Mutating a minibinder against an Anaeromyxobacter protein

The target was the probable Fe(2+)-trafficking protein from Anaeromyxobacter sp.

Target sequence: MARMVMCKKLGKELPGLTFKPFPNELGQRIYDSVSQDAWKLWLEHFKMIMNEYRLSPADPRSQEILYQQAEQFFFSEGAQLPPDYRPPRSKG

Starting minibinder sequence: EEFSEEEIKDLLKFAKDWLREAKREYKEGKISKKTAKNAVNIAGMLYFGLPDYLDEELFKLIEELLR

Modelled complex:
């Protein structure tokens, strides 16, 4: 049975990742609160970013851009609910 | 929603091209080992998010850059 997370991007409880995607605090946040389904959406979005920015491993900014885009994708106000929203029927 | 075989091939090709370029830049002295390892993290994001695919060249590139 897969580990379940409350997916910040999709706003519901779904199977989480089996791996920590980045070796940092952002990676831990994603591991804790982003579902496998949301990760697939991110990879599709990432392909569009790569095409638009023409990212290069020789560019020292490529990792920073990746992390910034990933954080925006999963945790921006474009997600299901704002991060500080508290639903009235929280916690079962 | 599962990745199609075409999507998987495209992601793996991108990850390998990304690491081939990082290896080349590192061997030419244009990027640091730290920057090369960052490239591995990005490729890992693409690879480890895929269903259990074995890609021998991708693993070899990862090992060479982490060494």
């Amino acid at each position: 049975m897969a580990r379940m997370v409350m997916c910040k991007k999709l706003g519901k409880e779904l199977p989480g990742l089996t791996f920590k995607p980045f070796p940092n605090e952002l990676g831990q946040r994603i591991y804790d609160s982003v579902s496998q389904d949301a990760w697939k959406l991110w990879l599709e979005h990432f392909k569009m970013i790569m095409n638009e920015y023409r990212l290069s491993p020789a560019d020292p900014r490529s990792q920073e851009i990746l992390y910034q885009q990933a954080e925006q994708f999963f945790f921006s106000e474009g997600a299901q609910l704002p991060p500080d929203y508290r639903p009235p029927r929280s916690k079962g | 929603e599962e990745f199609s075989e075409e999507e998987i091939k495209d992601l793996l090709k991108f990850a390998k091209d990304w690491l081939r370029e990082a290896k080349r830049e590192y061997k030419e002295g244009k990027i640091s080992k730290k920057t090369a390892k960052n490239a591995v993290n990005i490729a890992g994001m693409l690879y480890f998010g895929l269903p259990d695919y074995l890609d021998e060249e991708l693993f070899k590139l990862i090992e060479e850059l982490l060494r």

All the structures and outcomes here were predicted by computer, and none was checked by experiment.

Round 1. The first mutation, N41I, left the design about level with the starting sequence in silico. Asn41, in the binder's second helix, lay against Pro23 in a target loop, and isoleucine kept that contact while also reaching the target's Phe22. The extra nonpolar contact brought no net benefit, so the starting design remained the parent sequence.

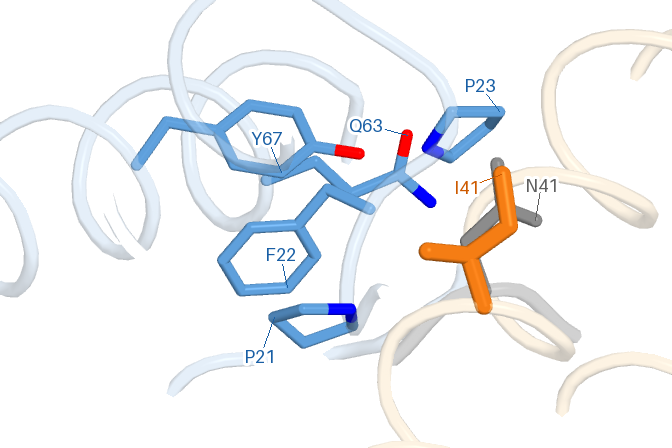
N41I is shown with the old side chain in gray, the new one in orange, and target residues including Phe22, Pro23 and Tyr67 in blue. The close-ups each come from a single predicted structure, whose polar contacts are dashed; the description keeps to bonds found in a majority of the models.

Round 2. G49S was predicted to strengthen binding. Gly49, farther along the second helix, had only grazed the target's Phe19 and Trp39, whereas serine formed a hydrogen bond with Trp39. A small hydroxyl group can give a tryptophan a polar partner without needing much room, which probably explained the gain. G49S entered the parent sequence.

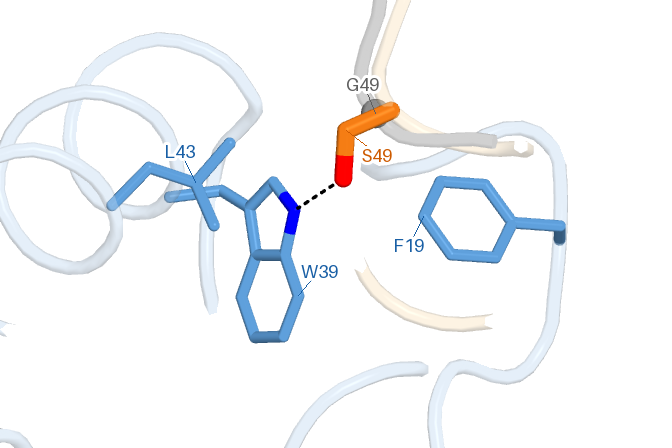
G49S is shown beside the target's Phe19, Trp39 and Leu43.

Round 3. E2K+E7L+S49F performed about as well as the parent sequence. Lys2, in the binder's opening loop, kept the backbone hydrogen bond to the target's Lys40. In the first helix, Glu7 had hydrogen-bonded to the target's Ser90 but sat near the like charge of Glu44; leucine instead rested against Glu44 and Lys47. Phe49 traded serine's hydrogen bond for nonpolar contact with the target's Leu17, Phe19, Pro21 and Trp39. Gains and losses may have cancelled, and none of these mutations was kept.

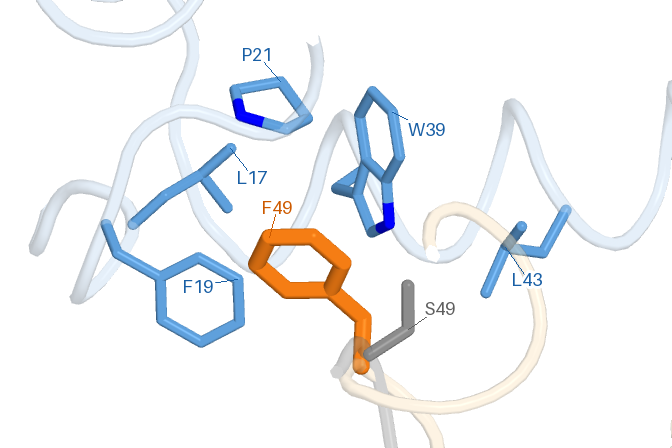
S49F is shown with the target's Leu17, Phe19, Pro21, Trp39 and Leu43.

Round 4. With F14W, the design was slightly superior by the score. Both rings at this first-helix position lay against the target's Phe46 and Met50, so tryptophan found no new partner. Elsewhere, binder Glu7 gained a salt bridge to target Lys47 and binder Leu11 reached target Phe46, while binder Asn38 let go of target Gln63. The small advantage may have come from this resettling, and F14W was carried forward.

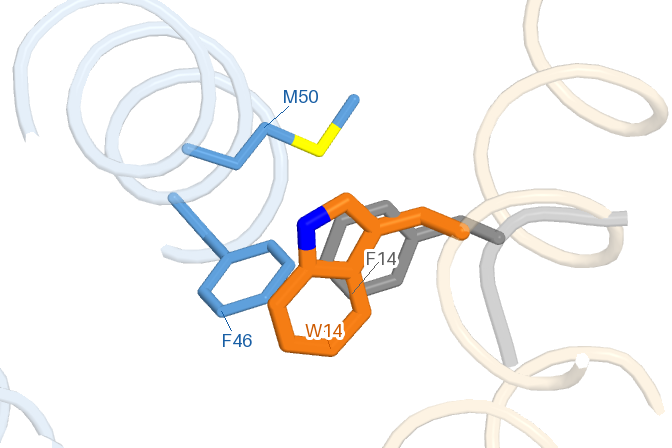
F14W is shown next to the target's Phe46 and Met50.

Round 5. L12V slightly underperformed the parent sequence in silico. Neither leucine nor valine made lasting contact with the target from this spot in the first helix, so any effect was presumably indirect. Valine is smaller and less suited to a helix, and it may have disturbed the binder's own packing. A hydrogen bond that the parent sequence made between binder Asn41 and target Tyr67 also disappeared. Leu12 stayed.

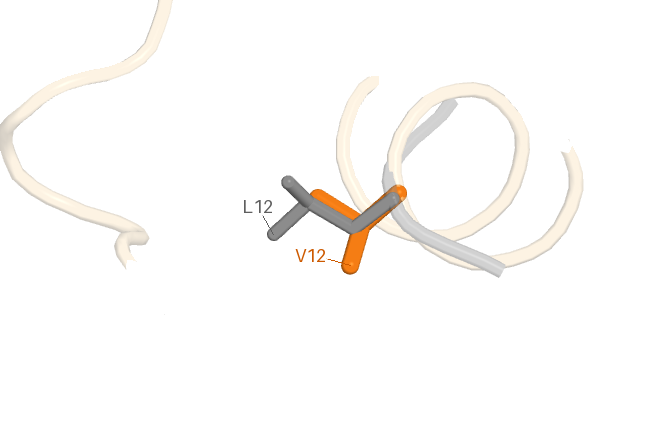
L12V is shown with no target residue near enough to be drawn.

Round 6. E1S+M45G+S49V was far inferior by the score and was discarded. The binder could not be placed reliably on the target, so only the old contacts offered clues. Glu1 had no steady partner, Ser49 bonded to the target's Trp39, and Met45, in the second helix, nestled among the target's Phe22, Trp39, Trp42 and Phe46. Glycine would leave that aromatic cluster unfilled and could loosen the helix. That made M45G a plausible suspect, although it was never tried alone.

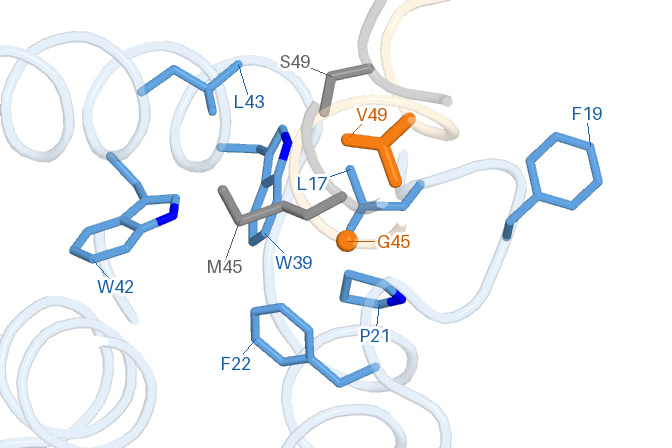
M45G+S49V is shown with target residues including Phe19, Phe22, Trp39 and Trp42.

Round 7. S49V by itself was predicted to weaken binding. Valine touched the target's Leu43 but had no hydroxyl to bond with Trp39, and binder Asn41 and Ile42 both lost contact with target Tyr67. Valine apparently offered too little in exchange for the hydrogen bond, whereas the broader reach of phenylalanine, or the mutations accompanying it, may have compensated in round 3. The parent sequence kept Ser49.

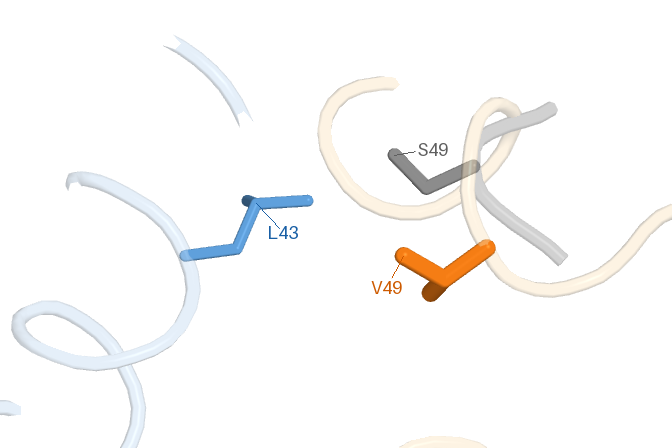
S49V is shown near the target's Leu43, with the old binder laid onto the new pose.

Round 8. N41F underperformed in silico and was dropped. In this parent sequence, Asn41 both touched the target's Pro23 and hydrogen-bonded to Tyr67. Phenylalanine kept only the proline contact, and the binder's neighboring Ile42 also parted from Tyr67. Since isoleucine had been tolerated here in the starting design, the cost may have reflected the ring's bulk, or the loss of a bond that the starting design had lacked.

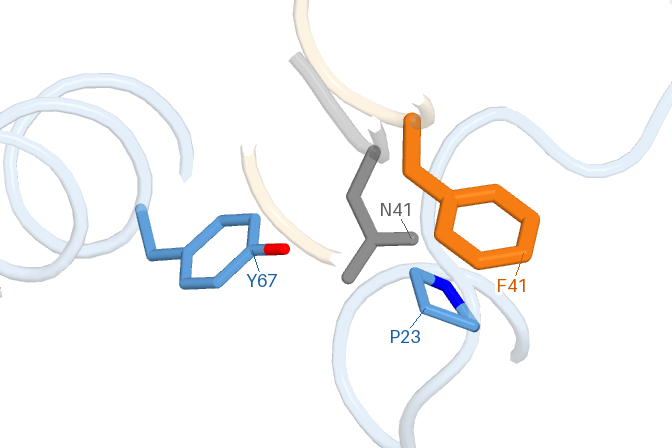
N41F is shown with the target's Pro23 and Tyr67.

Round 9. E21L was inferior to the parent sequence by the score. Glu21, in the first helix, had met a target loop, hydrogen-bonding to Ser56 and leaning on Pro57. Leucine preserved the proline contact but could not accept a hydrogen bond through its side chain, and the bond from binder Asn41 to target Tyr67 was lost too. This loop seemed to prefer a polar partner, and Glu21 was retained.

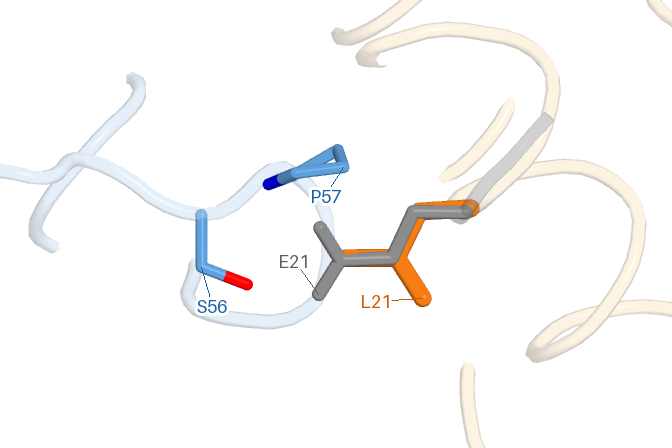
E21L is shown beside the target's Ser56 and Pro57.

Round 10. E1S+W14I+F48Q was predicted to strengthen binding greatly. Where Glu1 had lacked a steady contact, Ser1 brushed the target's Gln36, Asp37 and Lys40. Ile14 kept tryptophan's contacts with the target's Phe46 and Met50 and added Lys47. Gln48, in the second helix, lay against the target's Phe19, as phenylalanine had. The charged pairs also shifted: binder Glu7 moved its salt bridge from target Lys47 to Lys40, binder Asp10 took up Lys47, and binder Glu2 gained a backbone hydrogen bond to Lys40. A better fit along this lysine-bearing target helix may have been responsible, but no single mutation could be credited. All three joined the parent sequence.

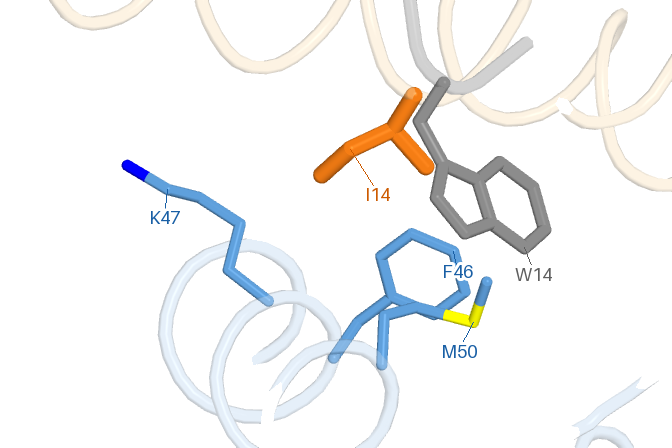
W14I is shown with the target's Phe46, Lys47 and Met50.

Round 11. W18S slightly outperformed the parent sequence in silico and was adopted. From the first helix, Trp18 had spread across the target's Met50, Leu55, Ser56, Pro57 and Leu66, while serine touched only Pro57. Those losses did not explain an improvement. Removing the large ring may have let the second helix settle against the target loop, since binder Thr35 now reached target Pro60 and binder Ile42 reached Pro57.

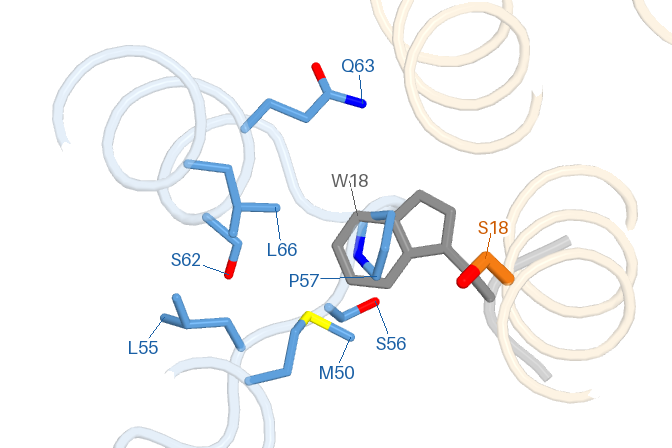
W18S is shown among target residues including Met50, Leu55, Ser56, Pro57 and Leu66.

Round 12. For T35L, the prediction was much weaker binding. Thr35, in the second helix, had rested on the target's Pro60 and shared a backbone hydrogen bond with Gln63. Leucine touched Ala58 as well as Pro60, but the Gln63 bond vanished, as did those from binder Glu21 to target Ser56 and from binder Ser1 to target Asp37. The longer side chain probably shifted the binder out of a close fit. Thr35 was kept.

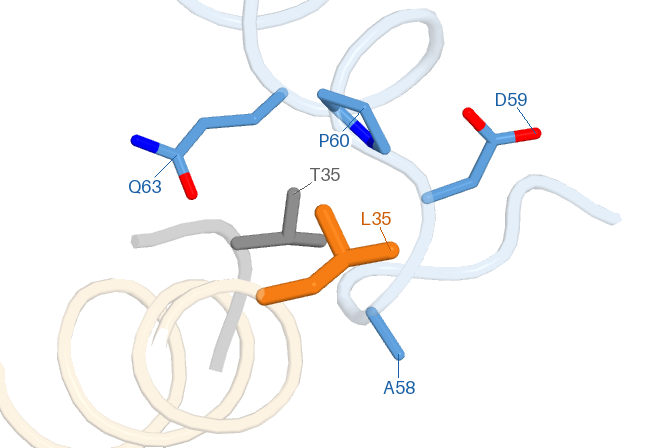
T35L is shown with the target's Ala58, Asp59, Pro60 and Gln63.

Round 13. N41H made no appreciable difference by the score. Histidine lay against the target's Pro23 just as asparagine did. Unlike in round 8, the parent sequence had no steady bond from this position to target Tyr67, which may be why a ring cost nothing here. The mutation was not carried forward.

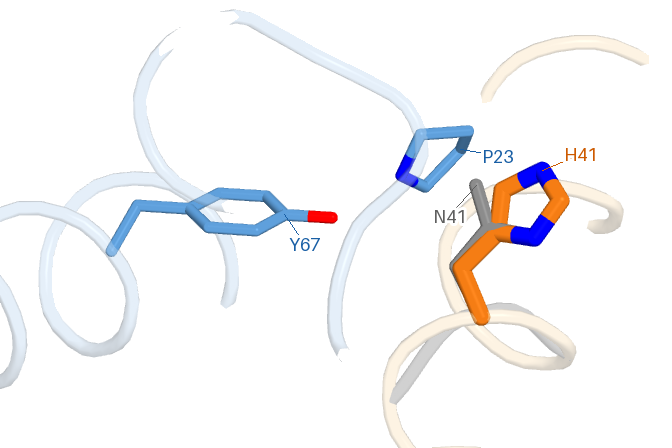
N41H is shown near the target's Pro23 and Tyr67.

Round 14. E2D left predicted binding essentially unchanged. Glutamate and aspartate in the binder's opening loop made the same backbone hydrogen bond to the target's Lys40. With both that bond and the negative charge preserved, side-chain length appeared to matter little. The parent sequence stayed as it was.

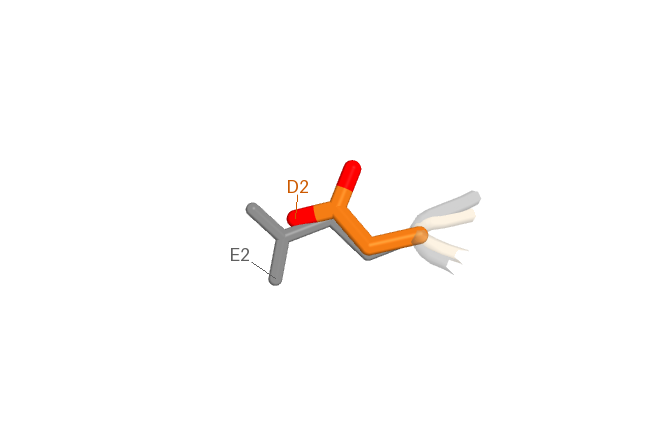
E2D is shown without target residues, none being close enough to draw.

Round 15. F3Q underperformed in silico and was set aside. Phe3, also in the opening loop, had lain against the target's Lys40 and Leu43, but glutamine found no lasting contact. Binder Ser1 also lost its hydrogen bond to target Asp37, and binder Glu2 and Glu7 lost their links to Lys40. The ring probably anchored this end of the binder on a nonpolar patch, holding its polar neighbors in place.

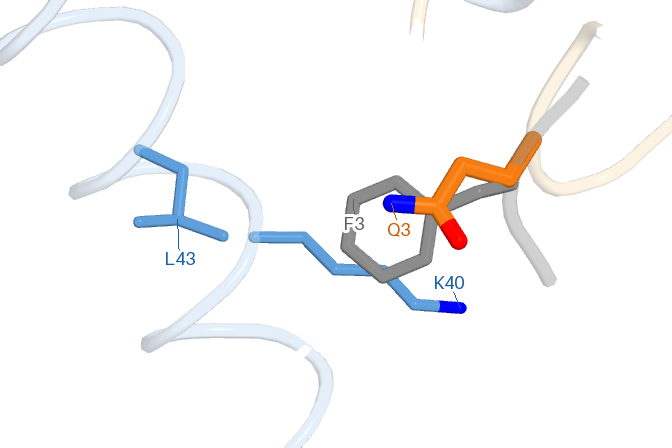
F3Q is shown beside the target's Lys40 and Leu43.

The best design overall emerged from round 11. It carried E1S+F14I+W18S+F48Q+G49S relative to the start, was far superior to it by the score, and had a confidently predicted interface.

Final sequence: SEFSEEEIKDLLKIAKDSLREAKREYKEGKISKKTAKNAVNIAGMLYQSLPDYLDEELFKLIEELLR

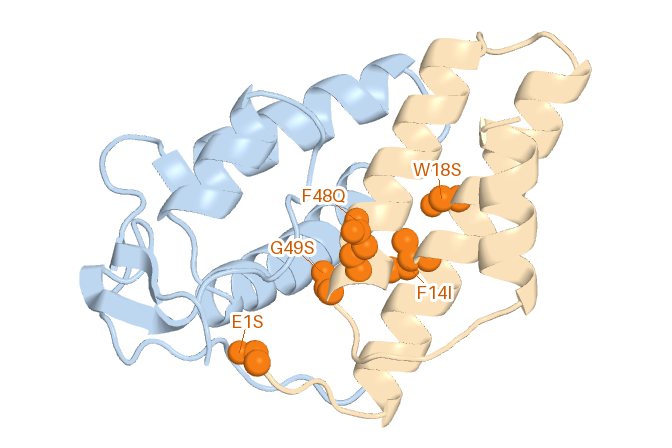
The whole final complex is shown with the target in pale blue, the binder in pale orange, and the side chains that differ from the start as orange spheres.

Taken together, the predictions favored nonpolar anchors bordered by well-placed polar groups. The binder's Met45 filled the target's aromatic cluster around Trp39, Trp42 and Phe46, while binder Ile14 and Leu46 added aliphatic contact with target Phe46. The binder's Phe3 ring covered target Lys40 and Leu43, and its acidic Glu7 and Asp10 paired with target Lys40 and Lys47. Hydrogen-bonding side chains were favored at binder position 49, facing target Trp39, and at position 21, facing target Ser56. Near the target's Pro57 and Pro60, compact residues were preferred, slightly for binder Ser18 and strongly for Thr35.

The predictions argued against glutamine at binder position 3, leucine at 21 or 35, phenylalanine at 41, valine at 49 and, mildly, valine at 12. Glycine at 45 was suspect, though tried only in combination. Added hydrophobic bulk was no dependable route to stronger predicted binding, least of all where it cost a hydrogen bond.